# Binder edits against RNA polymerase subunit sigma-24

Target, RNA polymerase subunit sigma-24 from Chloroflexota (possibly one domain of it): MSDDPVQRRDLILLDQARAGDLNAFNDLVLCYQDLLYALVVRMVPDRDQASDAVQEAFFSAYRNMGSFRGGSVRSWLSRIAINAAMDAQRLRKRRPADPYPELEDDSWQPPATDADDPVTTSLRSERHRALNDALARITDDQRAAIVLFDVEGYDYAEIAQLTGVSLGTVKSRIHRGRLALRDRLADRMDLFRE

Starting binder, the first parent sequence: MMSREEYKREGREIRRRIRETDDVEELRRLLIRLNAILRALWDDPVFRAVVDEAKDLVLRKILRNVQQSEEYLEAKRRRR

A model of the two together, with the target as the first chain:
Amino acid sequence: MSDDPVQRRDLILLDQARAGDLNAFNDLVLCYQDLLYALVVRMVPDRDQASDAVQEAFFSAYRNMGSFRGGSVRSWLSRIAINAAMDAQRLRKRRPADPYPELEDDSWQPPATDADDPVTTSLRSERHRALNDALARITDDQRAAIVLFDVEGYDYAEIAQLTGVSLGTVKSRIHRGRLALRDRLADRMDLFRE
Amino acid sequence: MMSREEYKREGREIRRRIRETDDVEELRRLLIRLNAILRALWDDPVFRAVVDEAKDLVLRKILRNVQQSEEYLEAKRRRR
Repeated sequence: MSDDPVQRRDLILLDQARAGDLNAFNDLVLCYQDLLYALVVRMVPDRDQASDAVQEAFFSAYRNMGSFRGGSVRSWLSRIAINAAMDAQRLRKRRPADPYPELEDDSWQPPATDADDPVTTSLRSERHRALNDALARITDDQRAAIVLFDVEGYDYAEIAQLTGVSLGTVKSRIHRGRLALRDRLADRMDLFRE
Repeated sequence: MMSREEYKREGREIRRRIRETDDVEELRRLLIRLNAILRALWDDPVFRAVVDEAKDLVLRKILRNVQQSEEYLEAKRRRR
């Protein structure tokens, strides 16, 4: 079977959480909050909305632990985070007036950006910013497909399942998204020489 | 079973190879492996930053490949 000790750890924690051990669920959150934020922030360019989507993803995972059917816990959590990110886009940044349930650690902060190394970071910050600005200016569907395929390495079938569209639609979104993103960066390609 | 130091060494080799190759299929395989290593080193903020930078580089190389393909097709059309 799998020799992946991370997957074994994740399955054990999830099973313990389903049996009522909230500490086991919090351990899963600690393991995945930074990874899910990194995924979501490329899909949802607004950092506050990305943080909110990650929090919503963990709340949804907690409520829906019984629906996990085996396989990769990472993939299951990523699916929930992707759906939360897509829902955040549809709501057009309208924030709920009601407080969120207390399932997350209020002390958590999104991971630091590349501003932590100011000497080598200024060019890399400009490259990263230019790329993220371009991603923000293509359609939400194209951005999700590009992030999932070209950044996170999901295959076409996985993306089709995650987004609820046909394989052909996924391929089209990737193709058109790449062209749109290239066009947004065409006069700034000097930032990407290396 | 790989140790944390073996994961870090493999991650450095993957980063180096990502910088050296323009082959999109190889870039995808390297990215998938790097993400798998990140799950084992999730608590290492330096390694997280390395992975994020590598993802930017892979995407930039994919976009250069798209641009080069369009330039090739444009040149073919002009030779008619």

Every structure and every binding outcome described here is computed from predicted models; none has been measured in an experiment.

1. Begin with L31, a leucine on the binder's helix 2. What happens if it becomes the polar asparagine, L31N? Result: the edit is predicted to be deleterious, and the parent sequence stays as it was. L31 packs against the target's V151. N31 gives up that packing, and its side chain hydrogen-bonds to the backbone of V151 instead. A likely reason is that a nonpolar side chain suits a valine neighbor better than a polar one does.

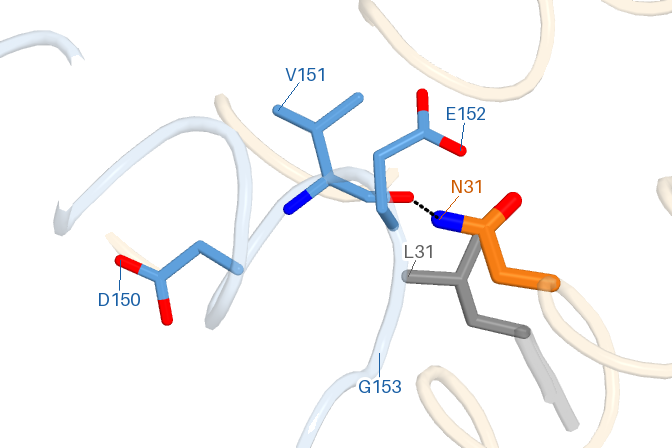
Binder edit L31N, with the old side chain gray, the new one orange, and the target's D150, V151, E152 and G153 blue. The close-ups each come from a single predicted structure, whose polar contacts are dashed; some don't hold up in repeat predictions, and the text doesn't count them.

2. Now move to helix 3 of the binder, where position 60 holds an arginine. What does a large aromatic do there, in R60W? Result: predicted affinity rises, and R60W is carried forward into the parent sequence. R60 packs on the target's F192 but sits close to R127, another positive charge. W60 keeps F192 and adds packing on L185, R188 and M189, while the binder's L57 also comes to rest on F192. Removing a positive charge from a positively charged neighborhood, and putting a nonpolar surface there, plausibly helps.

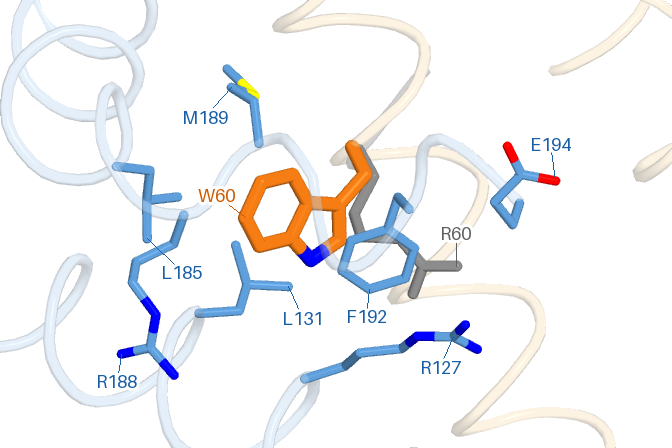
Binder edit R60W beside the target's R127, L131, L185, R188, M189, F192 and E194.

3. Three residues along the same helix is L63. Can proline take its place, as L63P? Result: this variant underperforms the parent sequence in silico, so the edit is dropped. L63 packs on the target's R178 and L181; P63 touches R178 and R182, losing the leucine contact. Nearby, the binder's K55 moves close to R42, a like charge. Proline is generally a poor fit in the middle of a helix, which may be the main cost.

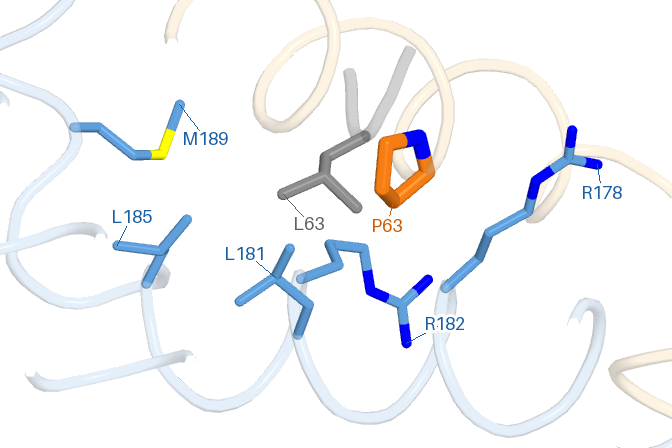
Binder edit L63P beside the target's R178, L181, R182, L185 and M189.

4. L57, also on helix 3, is another leucine. Does it matter if it turns polar, as L57Q? Result: the edit is predicted to be neutral, and the parent sequence is kept. L57 packs on the target's F192, whereas Q57 makes no lasting contact with the target. The lost contact seems to be a minor one, perhaps because W60 already covers F192.

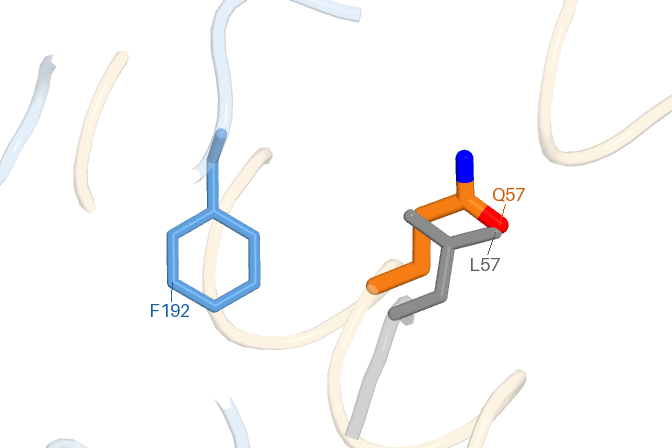
Binder edit L57Q beside the target's F192.

5. Take two neighbors near the end of helix 3 together, V66T/Q67E. What do a small polar residue and a new negative charge bring? Result: no real change in predicted affinity, and neither edit is carried forward. V66 packs on the target's R178. T66 packs on R178, L179 and R182, and its backbone hydrogen-bonds to R182. Q67 packs on R182, but E67 only grazes L179, so the new acid forms no salt bridge in this model. The contacts gained and lost may roughly cancel, though the pair cannot be separated.

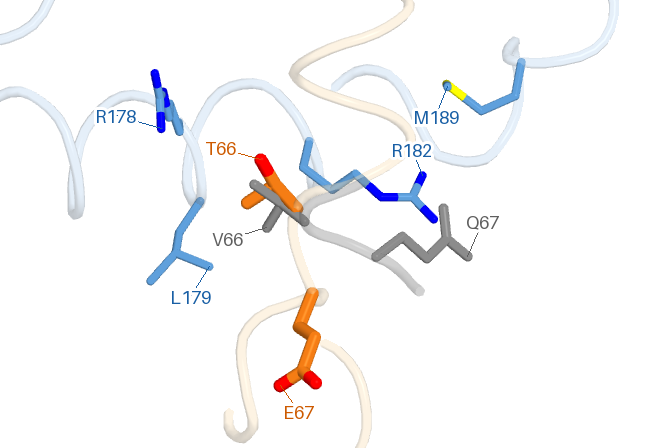
Binder edits V66T and Q67E beside the target's R178, L179, R182 and M189.

6. E53 on helix 3 faces an arginine of the target. How much is its negative charge worth, if E53A removes it? Result: the variant is predicted to bind about as well as the parent sequence, which stands. E53 packs on the target's R124 in the parent model without a salt bridge, and A53 still packs on R124. With no charge pair to lose, the smaller side chain may cost little.

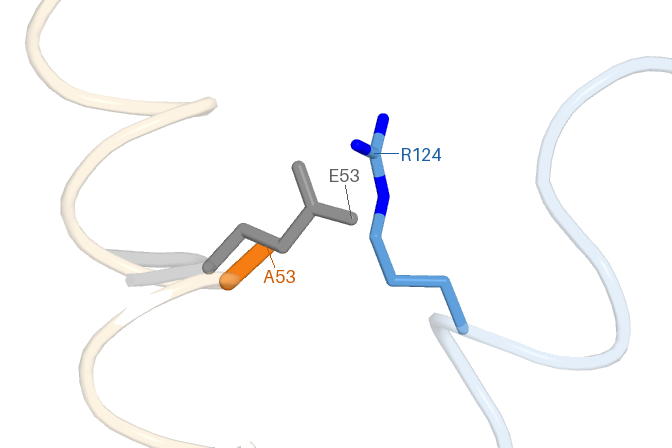
Binder edit E53A beside the target's R124.

7. Return to helix 2, to the long, charged R28. What if it is cut back to alanine, R28A? Result: the edit is predicted to be strongly deleterious, and the parent sequence keeps its arginine. The R28 side chain hydrogen-bonds to the backbone of the target's F149, G153 and Y154, and packs on F149 and G153. A28 has no lasting contact with the target. Elsewhere the binder's R64 gains a salt bridge with E194, which evidently does not make up the difference. Alanine is too short and too nonpolar to replace those hydrogen bonds, a plausible source of the large drop.

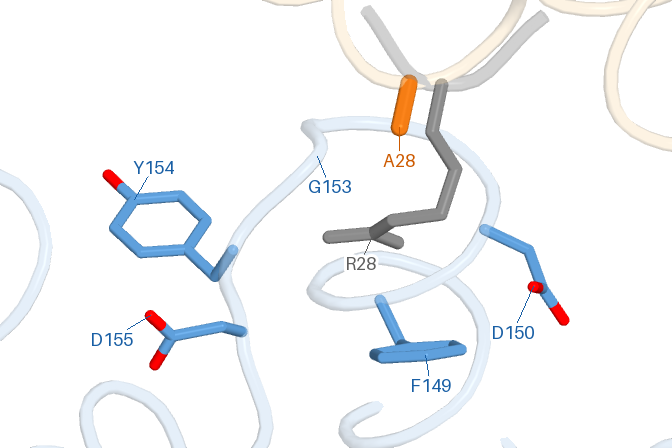
Binder edit R28A beside the target's F149, D150, G153, Y154 and D155.

8. What if two charged residues of helix 3 change at once, E53V/K55E, one losing its charge and the other reversing it? Result: predicted binding weakens greatly, and both edits are set aside. In the parent sequence, E53 packs on the target's R124, while K55 packs on V151 and forms a salt bridge with E152. The variant's model is too uncertain for its new contacts to be read. An acid at position 55 would no longer attract E152, which may contribute, but the two edits are not tested apart here.

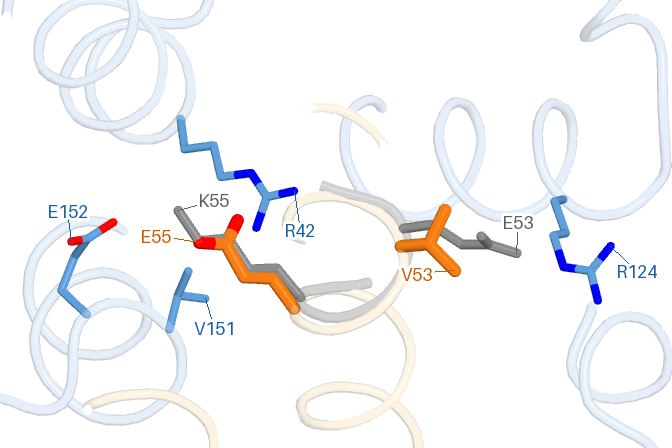
Binder edits K55E and E53V beside the target's R42, R124, V151 and E152.

9. Position 60 now carries tryptophan. Does it need so large a side chain, and can position 67 use a charge? Try W60V/Q67E. Result: the variant outperforms the parent sequence in silico, and both edits are carried forward. W60 packs on the target's L185, R188, M189 and F192; V60 keeps only F192. Q67 packs on R182, and E67 forms a salt bridge with it. Opposite charges at 67 may help, and a smaller nonpolar residue at 60 appears to be tolerated, but the gain belongs to the pair.

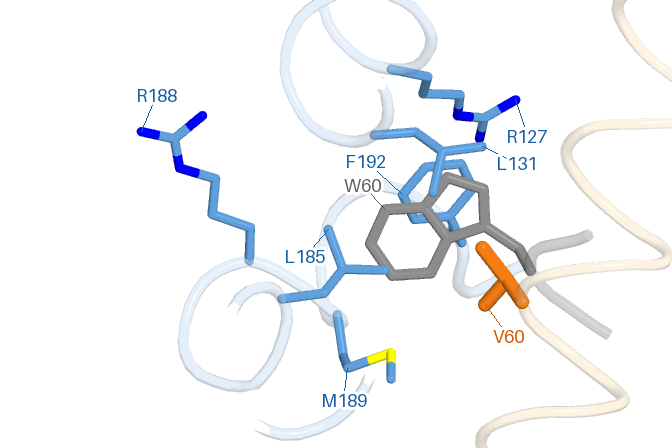
Binder edit W60V beside the target's R127, L131, L185, R188, M189 and F192.

10. Helix 4 of the binder has a small alanine at position 75. What if it shrinks further, to A75G? Result: the edit is predicted to be neutral, and the parent sequence is unchanged. A75 packs on the target's H175, and G75 hardly reaches it. The binder's Y72 gains packing on L179, while W42 loses V6 and Y32. Since so little side chain is removed, a small effect is unsurprising.

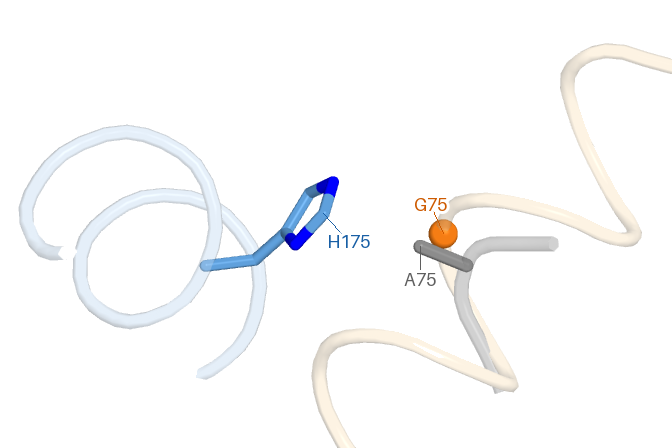
Binder edit A75G beside the target's H175.

11. Would a bigger nonpolar residue on helix 2 improve the packing, as in L38F? Result: predicted affinity falls, and leucine stays in the parent sequence. L38 makes only slight contact with the target's R74, and F38 does pack on L35. Yet at other positions W42 loses V6, R64 loses M189 and E67 loses its salt bridge with R182. The added bulk may disturb the fit, but the contacts at position 38 alone do not explain the fall.

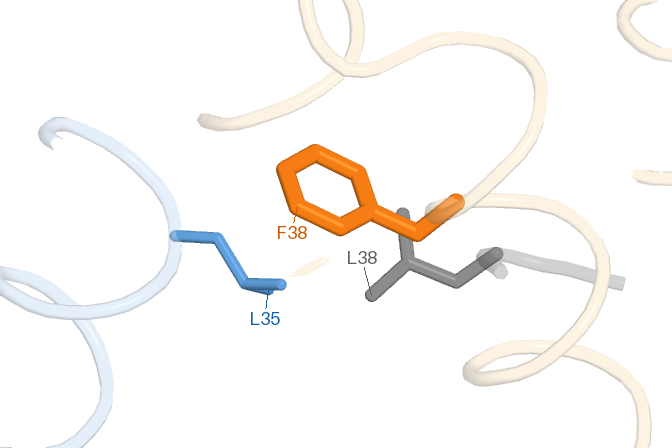
Binder edit L38F beside the target's L35.

12. Consider L63Y/E67D on helix 3: an aromatic in place of leucine, and an acid one carbon shorter. Do both sites accept the change? Result: the variant is predicted to be strongly deleterious, and neither edit is retained. Y63 packs on the target's R178, L181 and R182, just as L63 does. E67 has a salt bridge with R182, but D67 has no lasting contact. The shorter acid may not reach, though the size of the drop cannot be assigned to either edit.

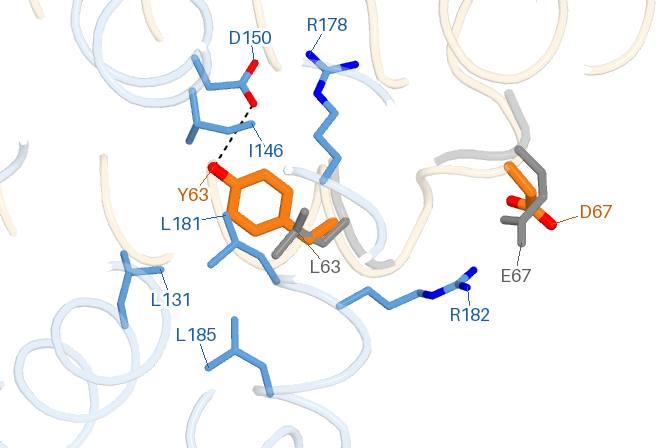
Binder edits L63Y and E67D beside the target's L131, I146, D150, R178, L181, R182 and L185.

13. Next, N35Q/W42P lengthens a polar side chain on helix 2 and replaces a loop tryptophan with proline. What follows? Result: the pair is predicted to weaken binding, so the parent sequence stands. The N35 side chain hydrogen-bonds to the backbone of the target's V151 and E152; Q35 keeps only the E152 backbone bond and adds one to that residue's side chain. W42 packs on V6, R9, C31 and Y32, while P42 touches V6 alone. Loss of the broad aromatic surface is a reasonable suspect, but the edits are not isolated.

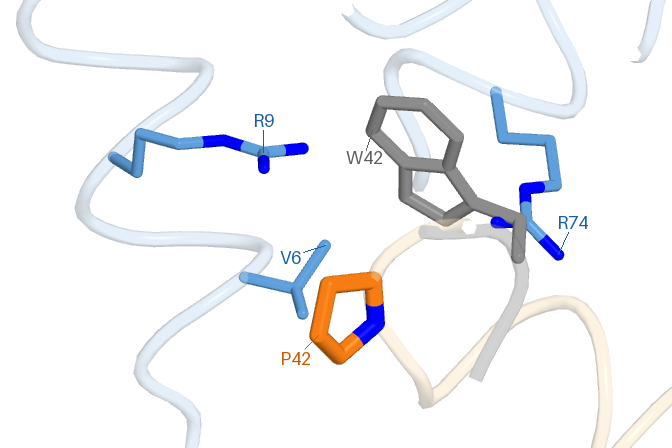
Binder edit W42P beside the target's V6, R9 and R74, with the old binder laid onto the new pose.

14. What if E53 keeps its charge but shortens, while E71 on helix 4 becomes aromatic, as E53D/E71Y? Result: predicted affinity holds steady, and the parent sequence is kept. E53 packs on and forms a salt bridge with the target's R124; D53 only packs there. E71 hydrogen-bonds to Y156, packs on it and pairs with R178. Y71 trades all this for packing on K171, S172 and H175. The new aromatic packing may offset the lost polar contacts.

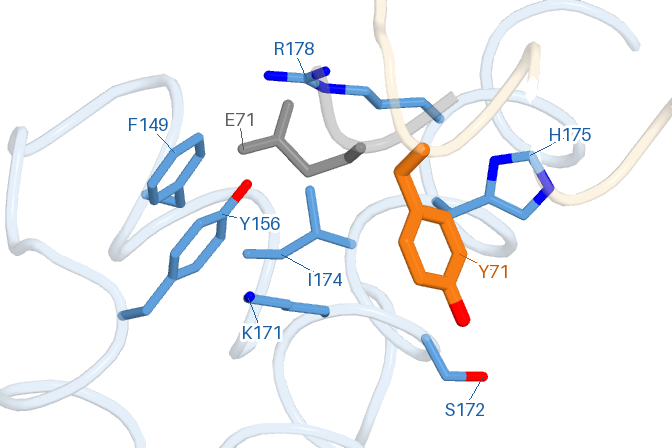
Binder edit E71Y beside the target's F149, Y156, K171, S172, I174, H175 and R178.

15. Can aromatics replace charged residues at two sites, R28F on helix 2 and D52W on helix 3? Result: R28F/D52W falls far behind the parent sequence in silico, and both edits are rejected. R28 hydrogen-bonds through its side chain to the backbone of the target's F149 and Y154, and packs on F149; F28 keeps only the packing. D52 has a salt bridge with R42. W52 packs on V41, R42, W108, P110 and H128, with a backbone hydrogen bond to R42. More packing does not rescue the variant, perhaps because neither new side chain can replace the lost charged interactions.

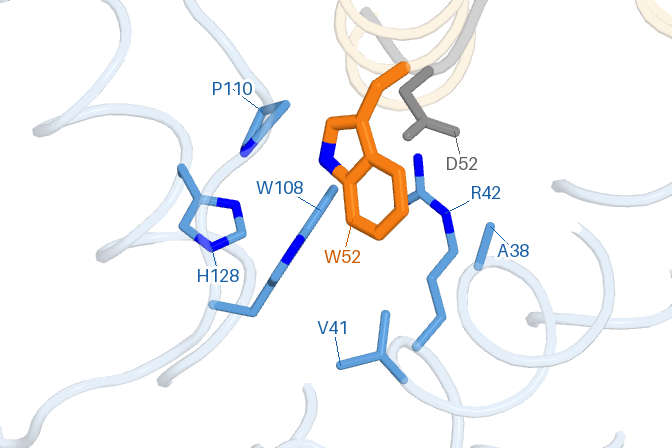
Binder edit D52W beside the target's A38, V41, R42, W108, P110 and H128.

16. How about two quieter places, Y7I on helix 1 and A75T on helix 4? Result: the variant is predicted to be neutral, and neither edit enters the parent sequence. Position 7 makes no lasting contact with the target before or after, and both A75 and T75 pack on H175. With the direct contacts so little altered, an unchanged prediction is plausible.

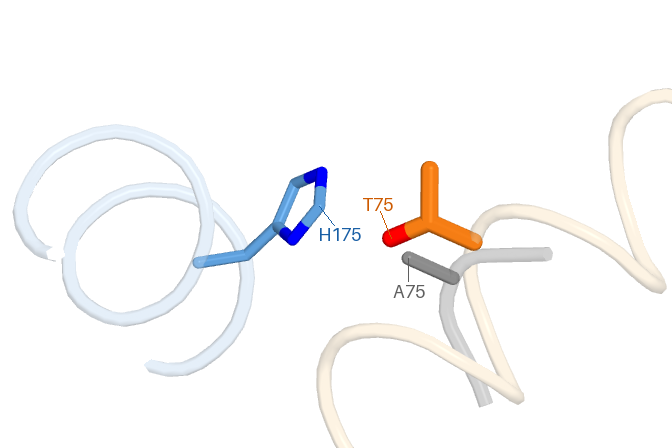
Binder edit A75T beside the target's H175.

17. Is an aromatic at position 63 acceptable when it comes alone, as L63F? Result: no; predicted affinity falls sharply, and L63 remains. L63 packs on the target's R178, L181 and R182, whereas F63 packs on L181 and L185. Elsewhere, L31 loses D150, N35 loses its bond to the V151 backbone and W42 loses V6. The larger ring probably fits this site less well than leucine.

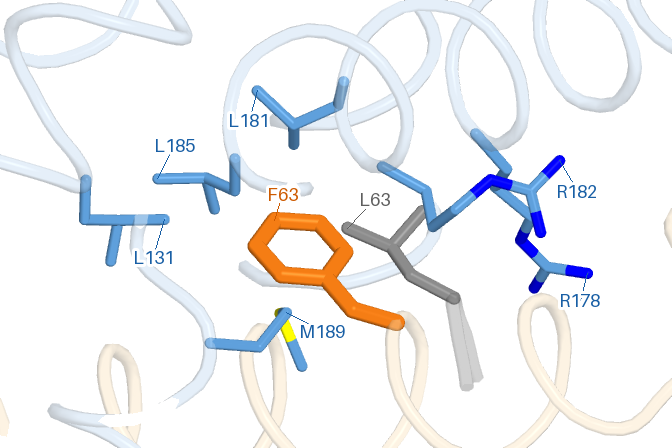
Binder edit L63F beside the target's L131, R178, L181, R182, L185 and M189.

18. Finally, what if K55 on helix 3 becomes aromatic and A75 on helix 4 becomes polar, as K55Y/A75N? Result: the variant is predicted to bind far more weakly, and the parent sequence is left intact. K55 packs on the target's V151 and forms a salt bridge with E152; Y55 packs on R42 and V151 but has no charge to pair with E152. A75 packs on H175, and N75 makes no lasting contact. The lost charge pair is a likely contributor, not a proven one.

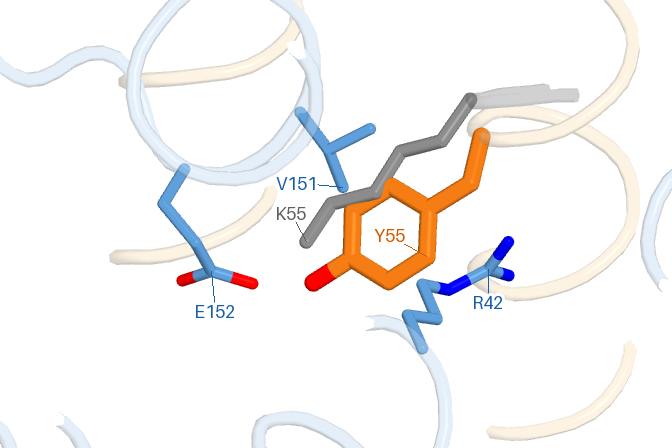
Binder edits K55Y beside the target's R42, V151 and E152.

The overall best is therefore the variant from paragraph 9. It differs from the starting binder by R60V and Q67E, and its predicted binding is far stronger than the start's.

Final binder: MMSREEYKREGREIRRRIRETDDVEELRRLLIRLNAILRALWDDPVFRAVVDEAKDLVLVKILRNVEQSEEYLEAKRRRR

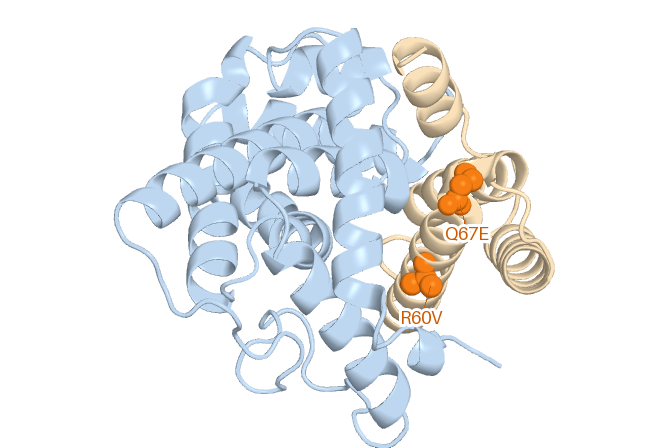
The whole final complex, target pale blue and binder pale orange, with the side chains that differ from the start shown as orange spheres.

What does this target want from a binder? On helix 2, the predictions favor a long arginine at 28 that can hydrogen-bond to the backbone around the target's F149 and Y154; alanine there is strongly disfavored, and phenylalanine fares no better in a paired variant. They favor a nonpolar residue at 31 against V151, and leucine over phenylalanine at 38.

On helix 3, they favor leucine at 63 beside R178, L181 and R182. Proline and phenylalanine both do worse there, and tyrosine does too alongside E67D. At 60, facing F192 near positive charges, a nonpolar side chain is favored over arginine. Lysine at 55 suits V151 and E152, since both replacements accompany large predicted losses, though always with a second edit. Glutamate at 67 can pair with R182, but its own contribution is unresolved, as are those of D52 near R42 and W42 in its pocket of V6, R9, C31 and Y32.

Other positions look more forgiving: 57 tolerates a polar residue, 53 tolerates alanine, and 75 tolerates glycine. The predictions advise against trading a well-placed charge or hydrogen bond for bulk, and against assuming that more packing means stronger binding.